# Mutating an antibody Fv against a streptococcal DUF6287 domain-containing protein

Target, a DUF6287 domain-containing protein from Streptococcus: MDISAIQNGDFSSVAGTWRNPTGIEFTFDKNGLVSDHSKISIEYAREIDHYLKASSVSKDGGAGAAIAFLPAGIPITMSVTSSSDNGYTDPSDTTQDRLWFGQQLINGHTDGFFYKVE

Starting Fv, numbered sequentially along each chain: VH: QVQLQQSGPRLVRPSQTLSLTCAISGDSVNKMLVGWSWIRQSPSRGLEWLGRTLYFPNWTNDYAVSVKSRITVNPDTSRNQFTLQLNSVTPEDTALYYCARFVVGGGGLDIWGQGTLVTVSS VL: QSALTQPASVSGSPGQSITISCTGTSSDIGKYNYVSWYQQHPDKAPKVLLYEVSLRPSGVSSRFSGSKSGNTASLTISGLQAEDQADYHCSSYKGSGVWVFGGGTKLTVL

Backbone model:
Amino acid sequence: MDISAIQNGDFSSVAGTWRNPTGIEFTFDKNGLVSDHSKISIEYAREIDHYLKASSVSKDGGAGAAIAFLPAGIPITMSVTSSSDNGYTDPSDTTQDRLWFGQQLINGHTDGFFYKVE
Amino acid sequence: QVQLQQSGPRLVRPSQTLSLTCAISGDSVNKMLVGWSWIRQSPSRGLEWLGRTLYFPNWTNDYAVSVKSRITVNPDTSRNQFTLQLNSVTPEDTALYYCARFVVGGGGLDIWGQGTLVTVSS
Amino acid sequence: QSALTQPASVSGSPGQSITISCTGTSSDIGKYNYVSWYQQHPDKAPKVLLYEVSLRPSGVSSRFSGSKSGNTASLTISGLQAEDQADYHCSSYKGSGVWVFGGGTKLTVL
Repeated sequence: MDISAIQNGDFSSVAGTWRNPTGIEFTFDKNGLVSDHSKISIEYAREIDHYLKASSVSKDGGAGAAIAFLPAGIPITMSVTSSSDNGYTDPSDTTQDRLWFGQQLINGHTDGFFYKVE
Repeated sequence: QVQLQQSGPRLVRPSQTLSLTCAISGDSVNKMLVGWSWIRQSPSRGLEWLGRTLYFPNWTNDYAVSVKSRITVNPDTSRNQFTLQLNSVTPEDTALYYCARFVVGGGGLDIWGQGTLVTVSS
Repeated sequence: QSALTQPASVSGSPGQSITISCTGTSSDIGKYNYVSWYQQHPDKAPKVLLYEVSLRPSGVSSRFSGSKSGNTASLTISGLQAEDQADYHCSSYKGSGVWVFGGGTKLTVL
């Protein structure tokens, strides 16, 4: 995973299909999220705590979500939602690259994390 | 604060289509990573998850195997609501129907409607 | 016939601890850590008590705890109180986007 390239609009390092533990899937190509309804906005993307925070935005006028691009070995933190740290511990498999999508981080909750399948 | 308000008929004839509506306030039906679900409850089967619609990255639907051939859950972004359609109903579809919110990365079915008792009878 | 098996009823006295079981298969509870528990008082909608086996939403008493072993999940209520008299439902992810519920358990507080 190359978060510097992603911040500049090159999603090649995350290209492929990603899945969470309850079977929700999405696909990236080199240009971003493959979707008729959603896209990744890098306009205000920034590196925080050694991972990249960006936004998932609706093409349909709906409410978006936060996204984090998490390299292997780098835990997600409460900074992703600008919340105060309240003893949060990343429950994901940090030995792998992960993506996190969500509205908020909840302690121990795992289904916001997506792992590459191919 | 999020609230779900249900509406729809309370009596449906066998072979007809059951249609229920769940109106959302304090949230959006097209909010990313939020699913909108239908569950029913009867004395003989207890709670039964029927299906959901989910907005992310595309609109997707998942349905229980037992009803998959007859069910449709549709979002309506212009009215901020979602609907249940259950085709070809029988008396076995008599139940208390609930709508509920599911948040990916959240805590299960966290917000429920008040329920709509639907009787399928001649 | 529910996809998950719960006892039809359990009872306890105030101050006691009780446990409600929820038994599935190696395809649901045995495979996934996505078990939820719901409390339902008469004429009311269910309310989530636990999710992901043991996680408690904000505002839910620490008297409610959850665990699983093999194909069986358990809800434990410690320090039983009169207001705990209700129906209790478990649910589990079953794969391919599908969720299932147990048959429900009526808890009586004596």

No experiment stands behind the structures or binding outcomes here; all are predictions.

## Step 1: heavy-chain G105R

Heavy-chain G105, in CDR-H3, hydrogen-bonds through its backbone to target D111. If G105R is applied, predicted binding goes down, and the starting design remains the incumbent.

Arginine keeps that bond, adds a backbone bond to target H109 and rests against target G102. These gains do not explain the decline; the loop may need a small or flexible residue here.

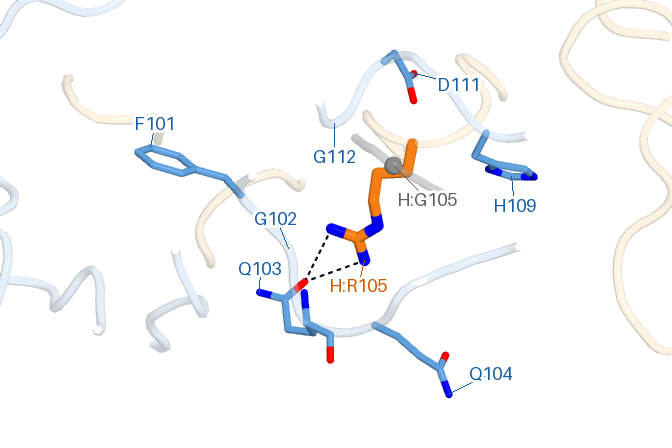
Heavy-chain G105R near target G102, H109 and D111, with the old side chain gray, the new one orange and target residues blue. Dashes in these pictures mark polar contacts in a single prediction; only those that persist from model to model count as bonds in the text.

## Step 2: heavy-chain Y55S

Heavy-chain Y55, in CDR-H2, lies against target H37 and S58 and hydrogen-bonds to target S58, D60 and the H37 backbone. For the Y55S variant, predicted affinity holds steady, and the incumbent stays.

Serine makes no lasting target contact, and heavy-chain M32 loses contacts with target A65 and Q103. Why these losses cost so little is unclear.

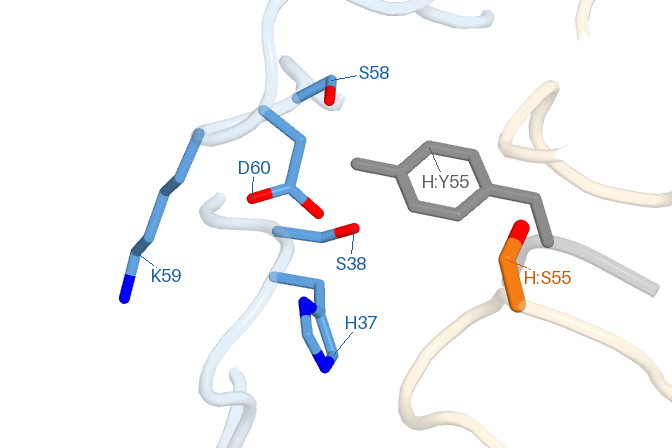
Heavy-chain Y55S beside target H37, S58 and D60.

## Step 3: heavy-chain K31S/light-chain P57A

Heavy-chain K31, in CDR-H1, leans on target A63 and Q103, while light-chain P57, in CDR-L2, has no stable target contact. The K31S/P57A variant is predicted to bind about as strongly as the incumbent and is not kept.

Heavy-chain S31 only grazes target A63, and light-chain A57 remains disengaged. The lysine's packing seems dispensable, though neither mutation is tested alone.

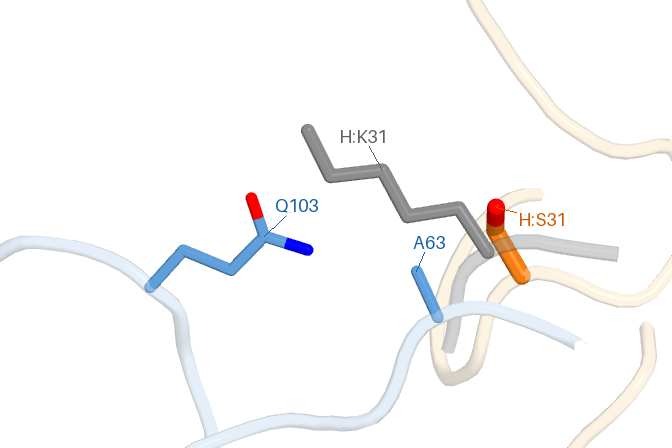
Heavy-chain K31S with target A63 and Q103.

## Step 4: heavy-chain F56D

Heavy-chain F56, in CDR-H2, sits against target F26 and F101. Following F56D, the binder is expected to hold the target far less tightly, so phenylalanine stays.

The variant cannot be placed reliably on the target, leaving its contacts unknown. Aspartate probably gives up aromatic packing and brings a charge to a hydrophobic patch, where shedding water is costly.

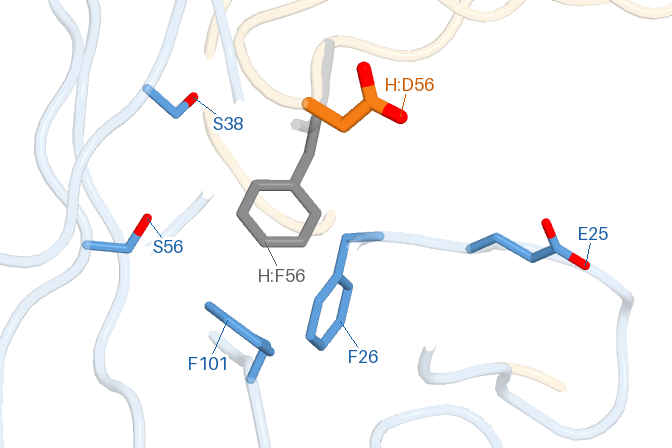
Heavy-chain F56D, laid onto the earlier design's pose, near target F26 and F101.

## Step 5: heavy-chain M32Q

Heavy-chain M32, in CDR-H1, nestles among target S38, S56, V57, S58, G64 and A65, and its backbone hydrogen-bonds to target A63 and Q103. If M32Q is applied, predicted binding goes up, and this variant becomes the incumbent.

Glutamine retains the backbone bonds and adds hydrogen bonds to target S38, S56 and the A65 backbone. A site lined with hydroxyls and backbone groups likely suits an amide better than methionine's thioether, which has similar reach but hydrogen-bonds poorly.

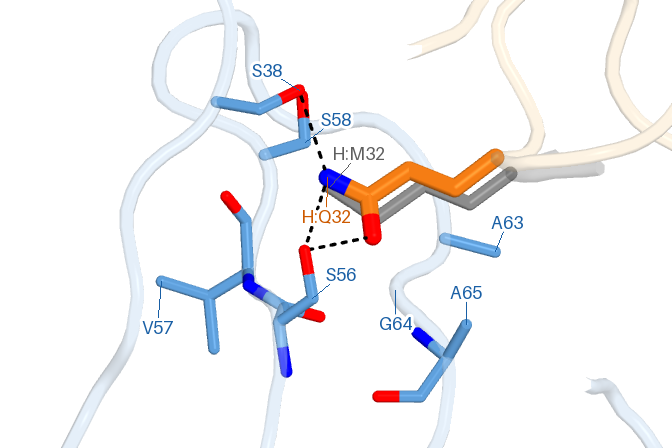
Heavy-chain M32Q among target S38, S56, A63 and A65.

## Step 6: heavy-chain N30Y/N58Y

Heavy-chain N30, in CDR-H1, skims the target's D60–A63 loop. Heavy-chain N58, in CDR-H2, touches target H37 and hydrogen-bonds to target S35 and the D36 backbone. For the N30Y/N58Y variant, computed affinity declines, and both mutations are dropped.

Heavy-chain Y30 engages its target loop more closely, bonding to D60 and A63, but heavy-chain Y58 makes only glancing contacts. The lost polar bonds at position 58 may outweigh the gains, although the effects cannot be separated.

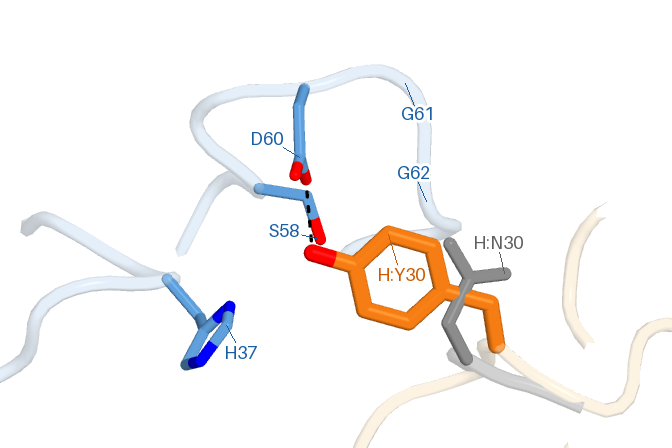
Heavy-chain N30Y beside target D60, G61 and G62.

## Step 7: heavy-chain Y55T

Heavy-chain Y55 still hydrogen-bonds to target S58, D60 and the H37 backbone. The Y55T variant is predicted to bind less strongly, so the incumbent stands.

Threonine, like serine, loses these contacts, and heavy-chain K31 and Q32 also give up interactions with target A63. Since serine was tolerated, shortening alone is an incomplete explanation. Threonine's branching, or the presence of heavy-chain Q32, may make the difference.

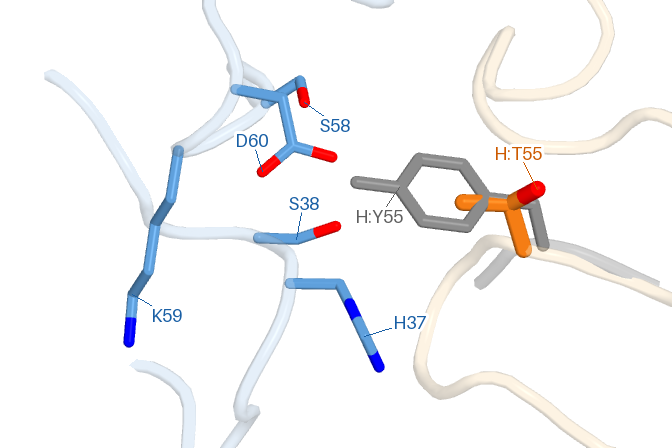
Heavy-chain Y55T near target H37, S58 and D60.

## Step 8: heavy-chain K31N/V104I

Heavy-chain K31 contacts target A63 and Q103, while heavy-chain V104, in CDR-H3, meets target I24 and D111. Following K31N/V104I, the design is expected to bind less tightly, and neither mutation is kept.

Asparagine retains only target A63, and isoleucine only target I24. The hydrogen bonds of heavy-chain Q32 also rearrange. Either a disturbed CDR-H1 or extra bulk in CDR-H3 could be responsible.

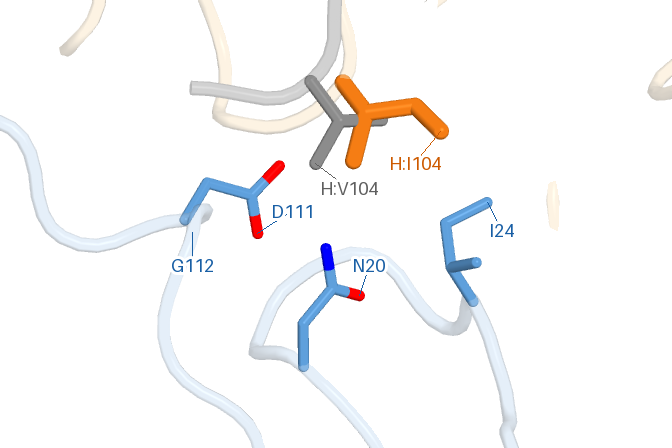
Heavy-chain V104I with target N20, I24 and D111.

## Step 9: heavy-chain N58D/light-chain P57A

Heavy-chain N58 hydrogen-bonds to target S35 and the D36 backbone, whereas light-chain P57 has no persistent target partner. If N58D/P57A is applied, modelled binding goes up, and both mutations join M32Q in the incumbent.

Aspartate preserves those bonds and adds a bond to the target H37 backbone, while the alanine stays out of contact. A carboxylate accepts hydrogen bonds well from backbone amides, which may offset repulsion from nearby target D36. That is plausible, but no variant isolates N58D.

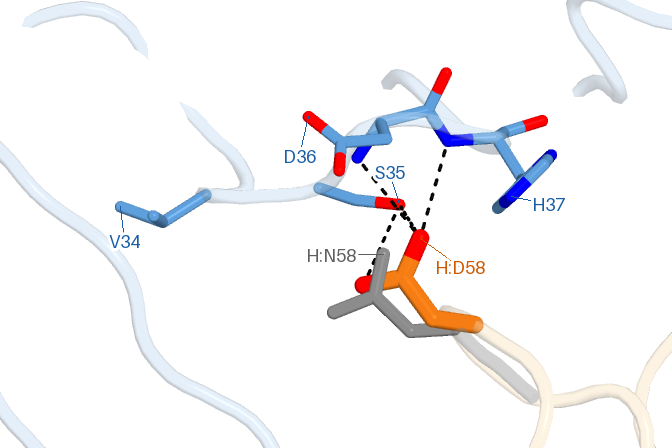
Heavy-chain N58D against target S35, D36 and H37.

## Step 10: heavy-chain D58T

Heavy-chain D58 now hydrogen-bonds along the target's S35–H37 loop. For the D58T variant, predicted affinity declines sharply, so aspartate stays.

Threonine merely rests on target H37. Relieving the charge repulsion apparently cannot repay the lost hydrogen bonds.

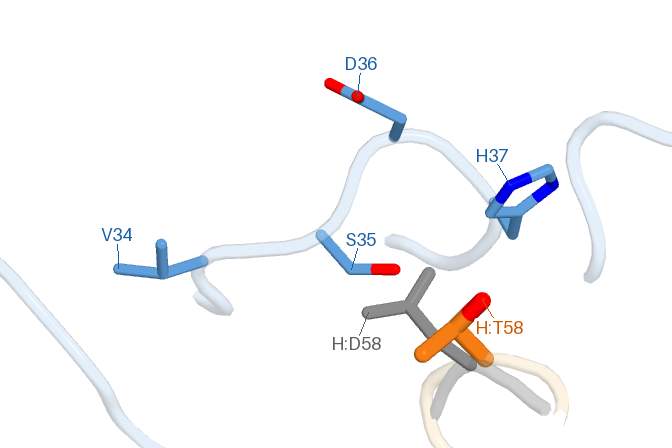
Heavy-chain D58T against target S35, D36 and H37.

## Step 11: heavy-chain V104H

Heavy-chain V104 fits against target I24 and D111. The V104H variant is predicted to bind much less strongly and is discarded.

Histidine reaches further, touching target G112 and F114 and bonding to target N20 and the D111 backbone. The richer contacts do not account for the result. Burying a larger, polar ring may be costly, and a size limit would also fit step 8.

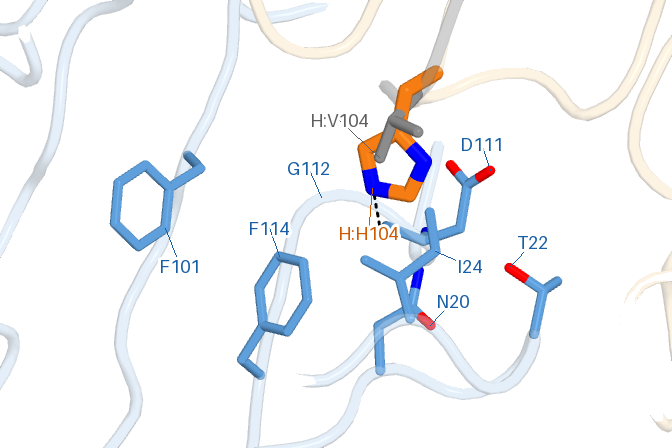
Heavy-chain V104H among target N20, I24, D111 and F114.

## Step 12: heavy-chain G106A

Heavy-chain G106, in CDR-H3, only brushes target I106, H109 and D111. Following G106A, the design is expected to bind more tightly and becomes the incumbent.

The alanine's backbone hydrogen-bonds to target H109. Elsewhere, heavy-chain N30 engages target G62 and A63, and light-chain E52 no longer sits close to the like-charged target D111. The methyl group may restrict the glycine-rich loop to a useful shape.

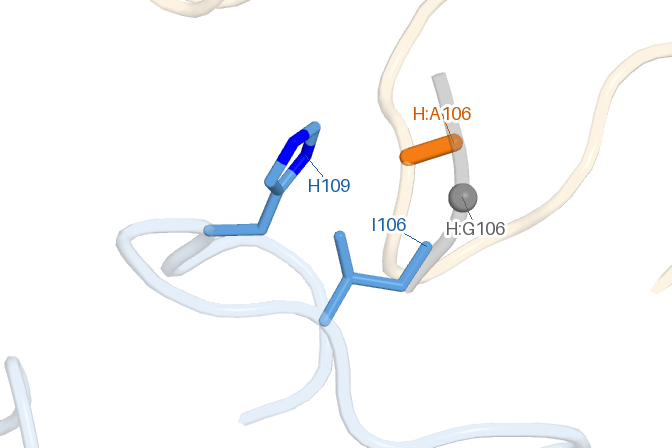
Heavy-chain G106A near target I106 and H109.

## Step 13: heavy-chain P57N

Heavy-chain P57, in CDR-H2, presses against target F26, L33 and S35, and its backbone bonds to target S35 and S38. If P57N is applied, predicted binding goes down steeply, so proline stays.

Asparagine loses target F26 and S38, and heavy-chain Q32 also loses its bond to that serine. Proline probably supplies both a nonpolar surface and a rigid turn that positions its neighbours.

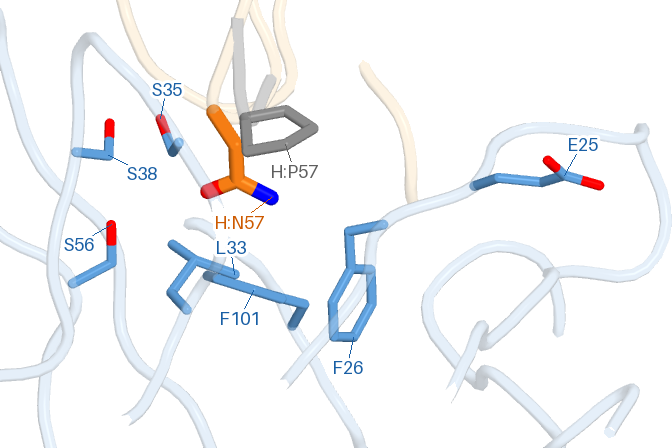
Heavy-chain P57N with target F26, L33, S35 and S38.

## Step 14: heavy-chain Y55N/F56H

Heavy-chain Y55 contacts target H37, S58 and D60, while heavy-chain F56 meets target F26 and F101. For the Y55N/F56H variant, computed affinity declines, and the incumbent stands.

Asparagine finds no steady partner, and histidine shifts to target I24 and E25. Leaving the aromatic patch is a likely cost, consistent with step 4, but either mutation could contribute.

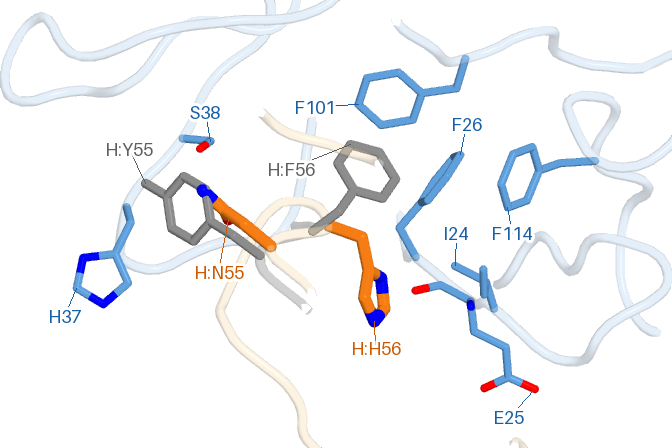
Heavy-chain Y55N/F56H near target I24, E25, F26, H37 and F101.

## Step 15: light-chain Y34N

Light-chain Y34, in CDR-L1, covers target P21, T22 and D111 and hydrogen-bonds to target T110. The Y34N variant is predicted to bind less strongly and is not kept.

Asparagine touches only target T22. It seems too short to bridge the target loops that tyrosine spans.

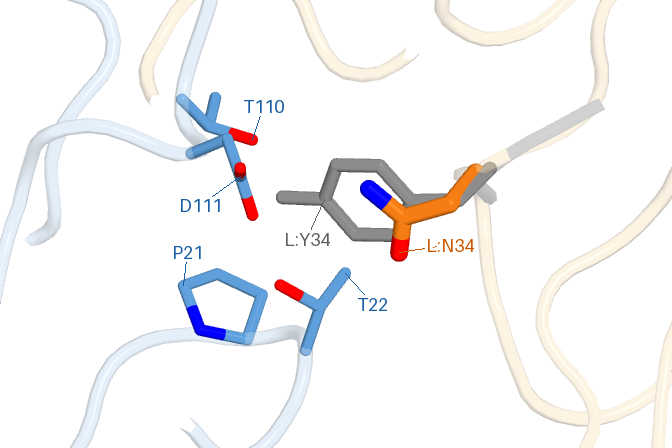
Light-chain Y34N with target P21, T22, T110 and D111.

## The resulting design and what the target favors

The best design carries heavy-chain M32Q/N58D/G106A and light-chain P57A, and is predicted to bind far better than the start.

Final sequence: VH: QVQLQQSGPRLVRPSQTLSLTCAISGDSVNKQLVGWSWIRQSPSRGLEWLGRTLYFPDWTNDYAVSVKSRITVNPDTSRNQFTLQLNSVTPEDTALYYCARFVVGAGGLDIWGQGTLVTVSS VL: QSALTQPASVSGSPGQSITISCTGTSSDIGKYNYVSWYQQHPDKAPKVLLYEVSLRASGVSSRFSGSKSGNTASLTISGLQAEDQADYHCSSYKGSGVWVFGGGTKLTVL

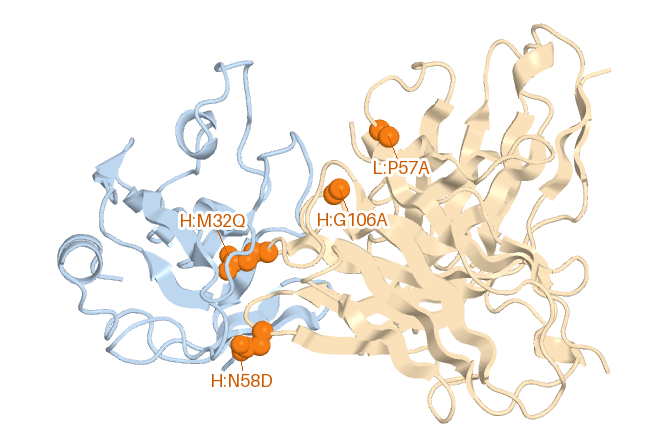
The final complex, with the target pale blue, the binder pale orange and side chains that differ from the start as orange spheres.

The predictions favor a nonpolar anchor, heavy-chain F56 and P57, on the patch formed by target F26, L33 and F101. Around it they favor well-placed polar groups: heavy-chain Q32 among the target's serines, and heavy-chain D58 along the target's S35–H37 loop. In CDR-H3 they prefer compact residues, namely V104, G105 and A106. Light-chain position 34 appears to need tyrosine's reach, and tyrosine is the safer choice at heavy-chain position 55, although the evidence there is mixed.

The predictions argue against polar replacements in the anchor, threonine at heavy-chain position 58, and bulky residues at heavy-chain positions 104 and 105, even when those larger side chains add contacts.